The target is JCM21714_1520, a UPF0340 family protein from Bacillota; the sequence shown may be a single domain of it. The site is a largely nonpolar loop and the helices beside it, with charged side chains around the rim.

Target sequence: MQLDQWAQDLREIVDEWISLEYLAKGDLFVVGCSTSEVAGERIGTAGSEEVAAIIFQELSRLKEQKEVNLCFQCCEHLNRAVVVEKQVMREHKFDQVSVMPVLKAGGAMAAYAYQHLNNAVVVEKIQADAGIDIGETMIGMQLKPVAVPLRFEKRYVGHARTSQARTRPKLIGGPRAVYPQ

Starting design, a 92-residue minibinder: GKDELVAFLLRRLKRQMERLIERGNAEQRMFYKIVRKKAEDMLQAFDEDEDEDLRMTYRVLVRNMRAFFKEQGNPELFEELMRDLMEWFRRN

The predicted pose of the binder on its target:
Amino acid sequence: MQLDQWAQDLREIVDEWISLEYLAKGDLFVVGCSTSEVAGERIGTAGSEEVAAIIFQELSRLKEQKEVNLCFQCCEHLNRAVVVEKQVMREHKFDQVSVMPVLKAGGAMAAYAYQHLNNAVVVEKIQADAGIDIGETMIGMQLKPVAVPLRFEKRYVGHARTSQARTRPKLIGGPRAVYPQ
Amino acid sequence: GKDELVAFLLRRLKRQMERLIERGNAEQRMFYKIVRKKAEDMLQAFDEDEDEDLRMTYRVLVRNMRAFFKEQGNPELFEELMRDLMEWFRRN
């Protein structure tokens, strides 16, 4: 496996996120990741854990430098429920669900995050301020409207196509709008 | 009270997972580490007197463990773990 190269791919993406100044302390940053898409093949349990570990490590730099809260989307088998730290769930009043992500239901990335986040819980859904999708895992359902796609120089982590998004407030109202008094 | 019973069971479960981590295959070790971590988090909540339903969380944890061991083709190991937890408790 080419773990060093894949770590470098994600490191470049994280560096770009840091440079762009879209992230503020306390923002929710959603991660969707397919470790098999990164590898471009089946890599077994040990390989999947190794890929998840380097992704978690590189994304932790983003948490440390921008003080965002990383939120990890599970696979479709768990209705794409989201792994977060318990304090994030409480602060945002998210609805907890009782499932534990594992390799066969949740995916390697979510299972790894569940093990390594502080006081991890699983919530039904979130409203993230920004996010990254590594391997086309469909993170859009987790983003607070309005999602705004970002174009990064680095577009792949290993074999996995990536996409990045920030968010902005909805455009509502206008000079002809009438509001009650 | 019953939260003290759950905390006692969690401490024993954590030690059992530590032993199993040394002997499992890669998939099993990952699951055992997750169970250990959840037990640690629940024990922290108990020690800090947090408002958490430890009994319900424990039942969900045990249900997830039962399902995993069944999927792995070894429901007997799950039953041994649960029996050992209860026998240890009765003697201590």

At the start, the binder's second helix lays M30, F31 and I34 against target M100, V102, L103, A111, Y112 and Y114. Its third helix runs along target S98 and M100, and binder E50 and E52 form salt bridges with target K86.

All structures and outcomes here come from computed predictions, not from measurements. Each candidate is made from, and compared with, the working design, meaning the best one so far. Edits always refer to the binder.

## Candidate 1: D41P

What does D41P, a proline in the second helix, do?

Prediction: Computed binding goes down sharply. Binder D41 rests against target N119, whereas the proline variant cannot be placed reliably on the target. Proline lacks the backbone NH used in helical hydrogen bonds, so it may distort this part of the helix.

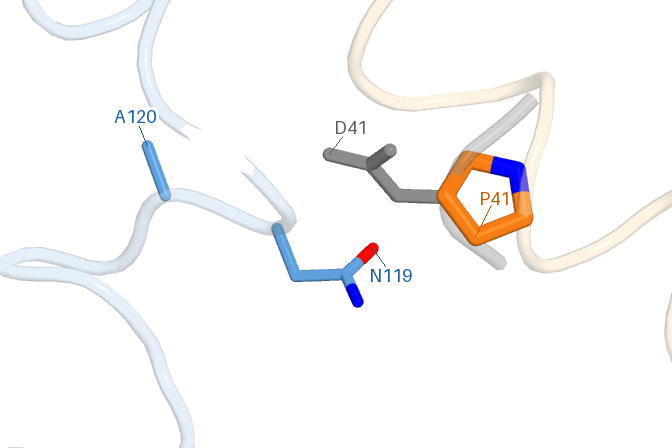
D41P beside target N119 and A120, with the old side chain gray, the new one orange and target residues blue. Dashes in these pictures mark polar contacts in a single prediction; the text counts only contacts that most of the models share.

## Candidate 2: K37E/A45W

How does the second helix take K37E/A45W, a charge reversal and a bulky ring?

Prediction: This is expected to be a much weaker binder. Binder K37 lies against target Q115 and hydrogen-bonds to the L117 backbone, while binder A45 only grazes target K86. The variant has no dependable binding position. Glutamate cannot donate lysine's hydrogen bond, and tryptophan may crowd its neighbours, but the two effects cannot be separated.

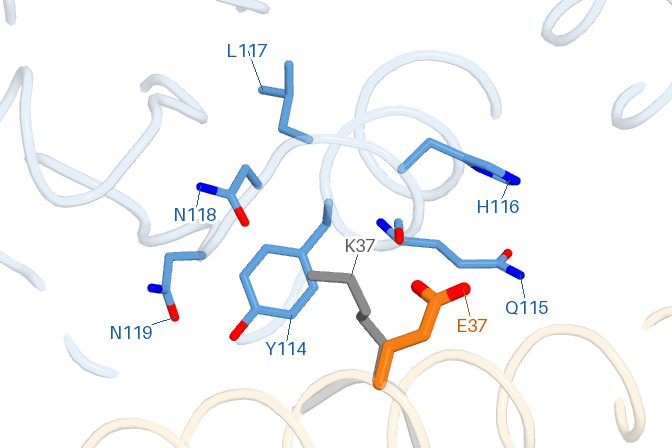
K37E, overlaid on the earlier design's pose, near target residues Y114 through N119.

## Candidate 3: D41L/A45V/E71D

What follows from D41L/A45V/E71D, which makes the second helix more hydrophobic and shortens an acid in the third?

Prediction: It scores far below the working design. The original residues meet target N119, brush K86 and form a salt bridge with K104, respectively. No trustworthy complex emerges for the variant, so its contacts cannot show which edit is responsible.

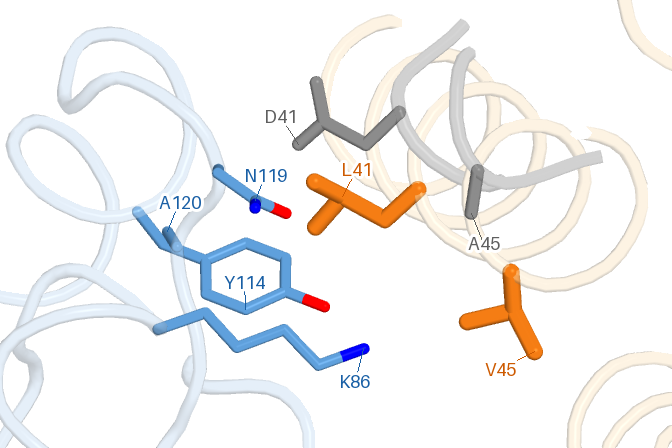
D41L/A45V with target K86, Y114, N119 and A120.

## Candidate 4: V60S

What happens when V60S puts a small polar side chain in the third helix?

Prediction: Predicted binding is essentially unchanged, and valine stays. Valine sits against target S98, while serine hydrogen-bonds to that residue's backbone. One modest interaction appears to substitute for another.

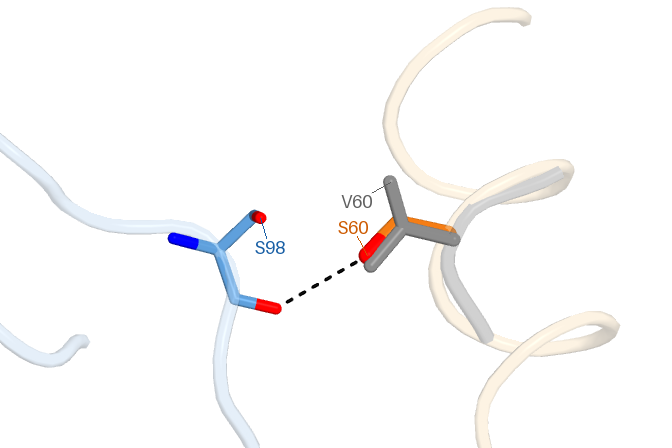
V60S next to target S98.

## Candidate 5: M30W

How does M30W, a large aromatic ring in the second helix, fare?

Prediction: Predicted binding is improved, and this becomes the working design. Methionine touches target L103, A111 and Y112. Tryptophan keeps these, reaches target T45, E49 and A108, and hydrogen-bonds to Q115. Its broad, rigid ring probably fills the space between the target's helices more completely, while offering an NH to a polar neighbour. Elsewhere, binder F31 gains contact with target M100, and binder K33 eases away from target Q115.

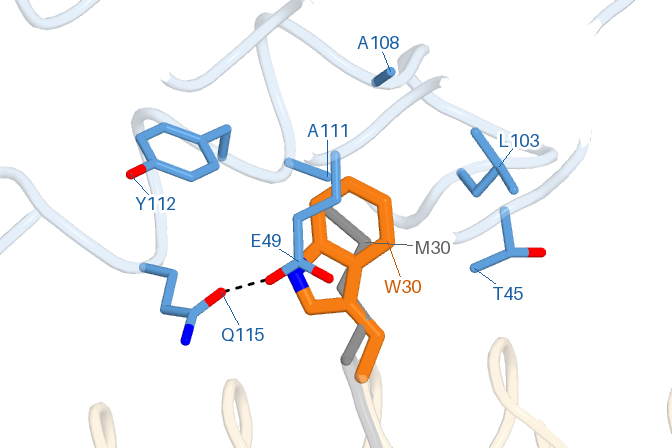
M30W among target T45, E49, L103, A108, A111, Y112 and Q115.

## Candidate 6: E50D

What comes of E50D, which shortens an acid in the loop between the second and third helices?

Prediction: Computed binding goes up, and the edit is carried forward. Binder E50 pairs with target K86, yet D50 has no lasting target contact. Instead, binder D49 forms salt bridges with target K86 and R90, and binder D53 takes over from E52 at target K86. The benefit seems to come from rearranging the neighbouring acids around this positive patch.

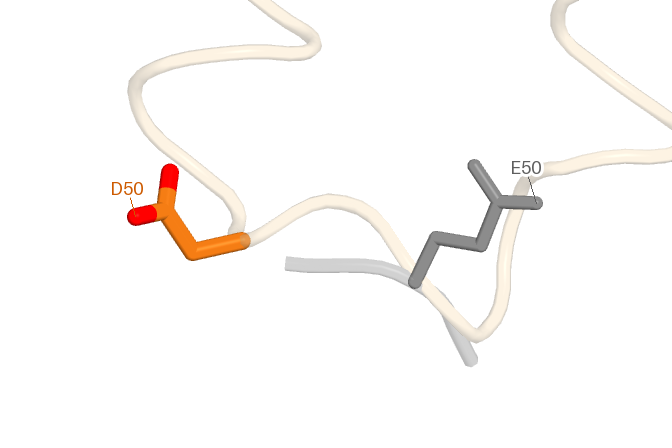
E50D, with the old binder overlaid on the new pose and no target residue near enough to draw.

## Candidate 7: R59I

Does R59I, removing a positive charge from the third helix, matter?

Prediction: It scores about level with the working design and is not kept. Neither side chain holds a contact with the target. Contacts shift elsewhere, perhaps cancelling out: binder K33 gains a salt bridge to target E49, for example, while binder D49 loses its bridge to target K86.

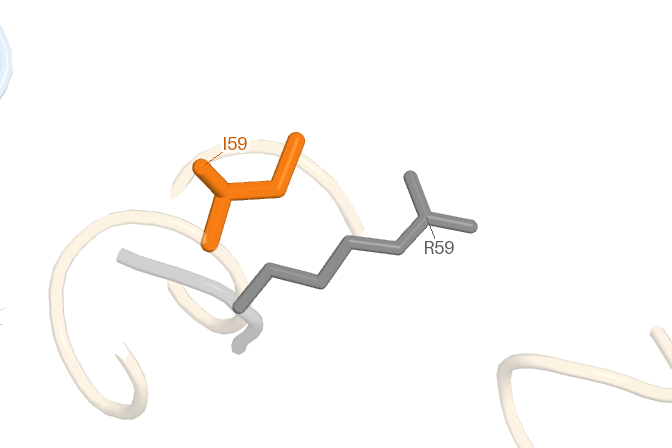
R59I, with no target residue close enough to show.

## Candidate 8: K33R/D53T

What is the effect of K33R/D53T, in the second and third helices?

Prediction: Predicted binding is reduced. Binder R33 forms a salt bridge with target E49 and leans on Q115, both of which lysine only skims. Binder T53 replaces aspartate's salt bridges to target K86 and R90 with hydrogen bonds. Meanwhile, the hydrogen bonds from binder W30 to target Q115 and from binder K37 to the target L117 backbone disappear. These losses may outweigh the gains, though neither edit can be singled out.

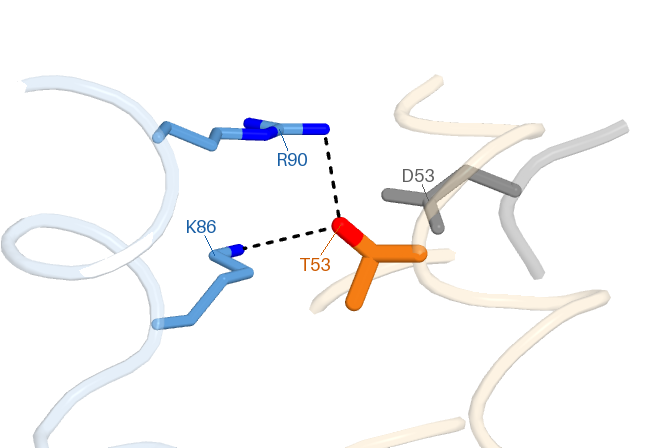
D53T with target K86 and R90, the old binder overlaid on the new pose.

## Candidate 9: N64D

How does N64D, exchanging an amide for an acid in the third helix, turn out?

Prediction: Computed binding falls steeply. Both side chains lie against target M100, and aspartate even hydrogen-bonds to its backbone. A plausible cost is stripping water from a charged group beside a nonpolar residue. More distant interactions also go, including the hydrogen bond between binder W30 and target Q115.

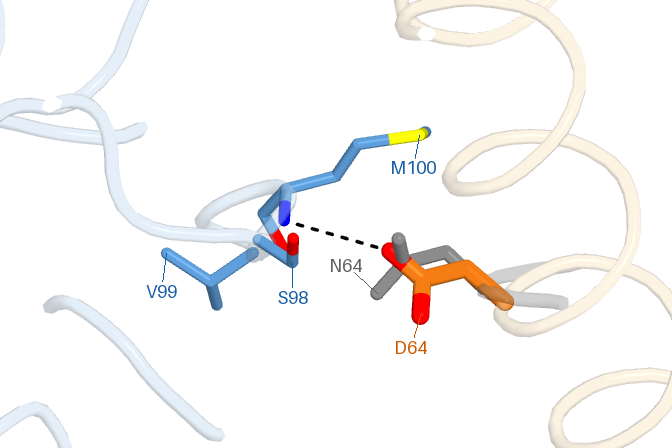
N64D alongside target S98, V99 and M100.

## Candidate 10: D49N

What about the opposite exchange, D49N, in the binder's loop?

Prediction: A weaker binder is expected. Aspartate forms salt bridges with target K86 and R90, whereas asparagine keeps hold of neither. Because the two side chains are nearly the same size, charge is probably what counts here.

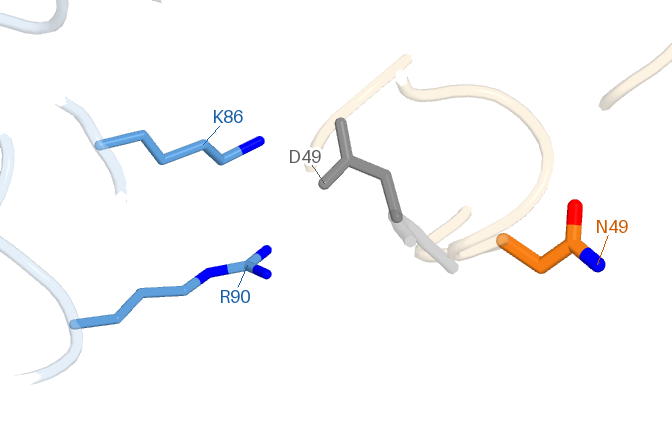
D49N with target K86 and R90.

## Candidate 11: W30Y

How does W30Y, a different aromatic in the second helix, compare?

Prediction: It scores far below the working design. Tyrosine retains target L103 and A111 and hydrogen-bonds to the A111 backbone, but gives up T45, E49, A108, Y112 and the bond to Q115. Together with the methionine result, this suggests that the position rewards tryptophan's size and shape more than aromatic character alone.

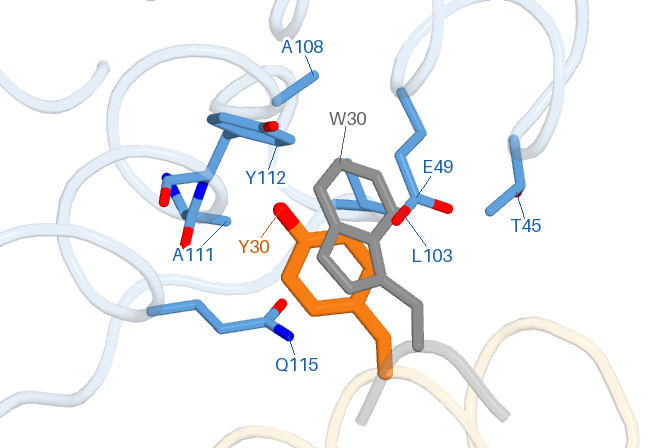
W30Y among target T45, E49, L103, A108, A111, Y112 and Q115.

## Candidate 12: R63K

What does R63K, swapping basic residues in the third helix, change?

Prediction: Predicted binding is about the same, and arginine remains. Either side chain only brushes target S98, so there seems little to gain or lose. Binder N64 picks up a hydrogen bond to the target M100 backbone without evident benefit.

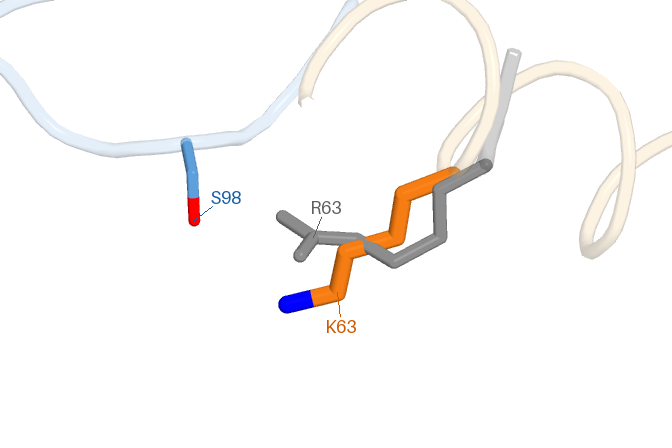
R63K near target S98.

## Candidate 13: K37R/D53S/R59I

How do K37R/D53S/R59I, spread over the second and third helices, act together?

Prediction: This is expected to be a stronger binder, and it becomes the working design. Binder R37 keeps lysine's hydrogen bond to the target L117 backbone and also bonds to the Q115 backbone, as arginine's branched tip allows. Binder S53 trades aspartate's salt bridges for a hydrogen bond and close contact with target K86, while binder I59 stays off the target. Binder D49 loses its salt bridges, but D50 now pairs with target K86, and binder K33 with target E49.

Arginine's added backbone bond is a reasonable explanation, although K37R is never tested alone. R59I by itself makes little difference.

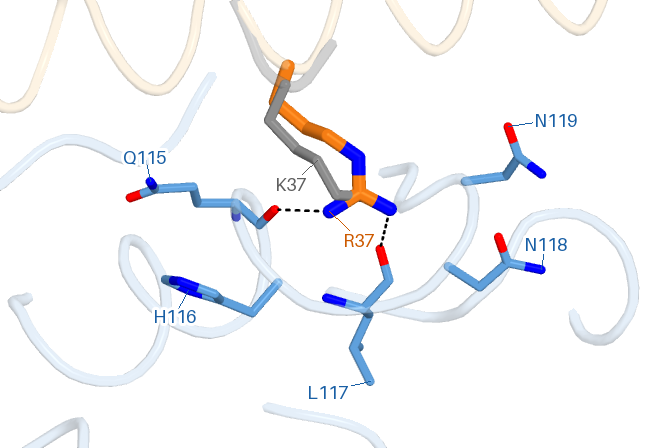
K37R beside target Q115, H116, L117, N118 and N119.

## Candidate 14: A39V/A67P

What results from A39V/A67P, replacing alanines in the second and third helices?

Prediction: Computed binding goes up, and both edits join the working design. Neither position makes a stable target contact before or after. Binder K38 gains a hydrogen bond to the target Y114 backbone, and binder S53 sits less closely against target K86. A small shift of the helices is possible, but the contacts do not establish the cause or which edit supplies it.

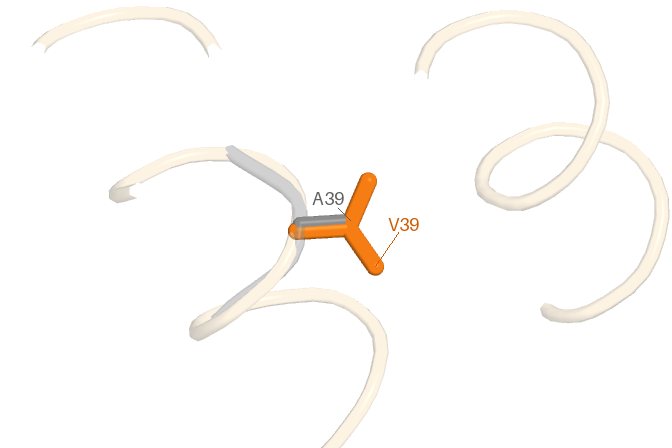
A39V, with no target residue within drawing range.

## Candidate 15: K38I

What happens with K38I, a branched hydrophobic residue in the second helix?

Prediction: Predicted binding is greatly reduced. Lysine lies along target Y114 and hydrogen-bonds to the backbones of Y114 and A120. Isoleucine touches target M100 and Y114, but its side chain cannot donate hydrogen bonds. The extra nonpolar contact apparently does not make up for them.

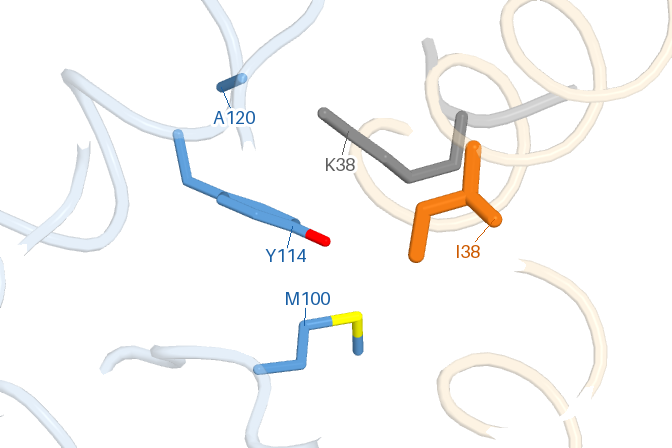
K38I with target M100, Y114 and A120.

## Candidate 16: E71D

What does E71D, in the third helix, do on its own?

Prediction: Computed binding holds roughly steady, and the edit is not kept. Binder E71 pairs with target K104 in the starting design, but has no persistent partner in the working design, and neither does D71. This hints that candidate 3 suffers from its other edits, though the surrounding sequence differs.

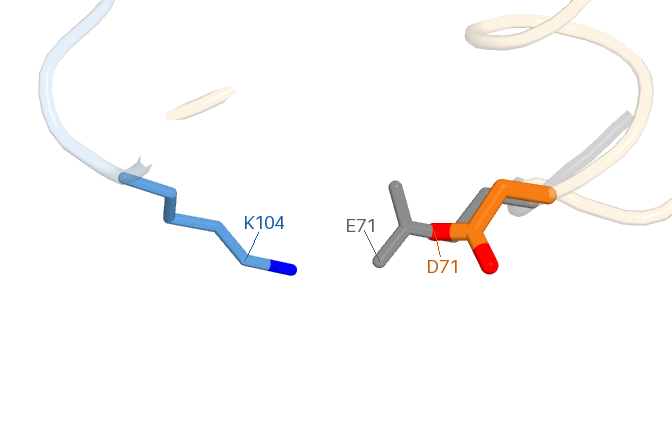
E71D and target K104.

## Candidate 17: V35L/K38T/D41E

How does the second helix respond to V35L/K38T/D41E?

Prediction: The candidate scores far below the working design. Binder L35 settles against target M100, which valine only grazes, and binder E41 turns a faint contact with target N119 into a backbone hydrogen bond. Binder T38 touches target M100 but lacks lysine's bonds to Y114 and A120, and binder W30 loses its bond to target Q115. Removing lysine is a likely contributor, given K38I, but the other edits may share the cost.

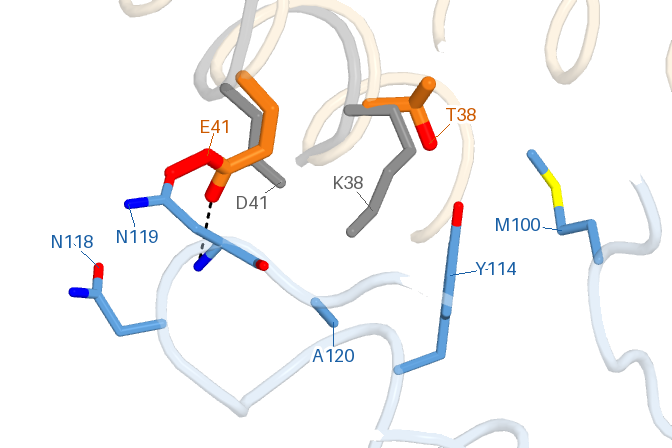
K38T/D41E with target M100, Y114, N118, N119 and A120.

## What does this target want from a binder?

The best design is candidate 14, which carries M30W/K37R/A39V/E50D/D53S/R59I/A67P. Its predicted binding is far above that of the starting design, and its interface is modelled with confidence.

Final sequence: GKDELVAFLLRRLKRQMERLIERGNAEQRWFYKIVRRKVEDMLQAFDEDDDESLRMTYIVLVRNMRPFFKEQGNPELFEELMRDLMEWFRRN

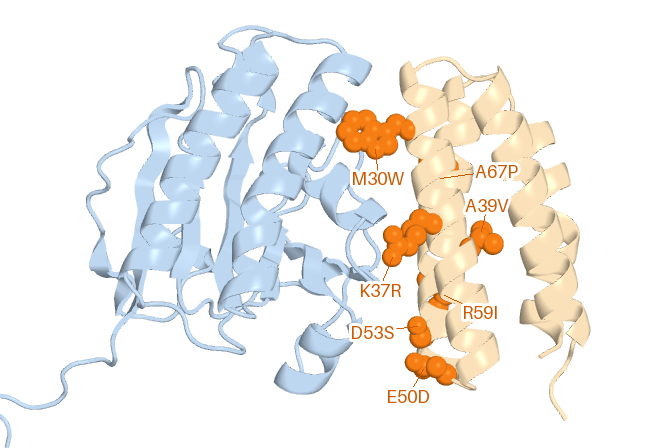
The whole final complex, with the target pale blue, the binder pale orange and side chains that differ from the start as orange spheres.

The predictions favor a hydrophobic centre on the binder's second helix. Tryptophan at position 30, preferred to methionine or tyrosine, spans target T45, E49, L103, A108, A111 and Y112, while binder F31 and I34 cover target M100, V102 and Y114. Beside this centre they favor long, basic hydrogen-bond donors, with binder R37 and K38 reaching the target backbone at Y114, Q115, L117 and A120.

Target K86 and R90 appear to want nearby acids, though the partners can change; binder D50 and E52 fill that role in the final design. Against target M100, neutral asparagine is favored at binder position 64. Binder positions 59, 60, 63 and 71 tolerate the single edits tried.

The predictions argue against proline at binder position 41, aspartate at 64, tyrosine at 30, a short branched residue in place of K38, and neutralizing a loop acid while it pairs with the target's positive patch.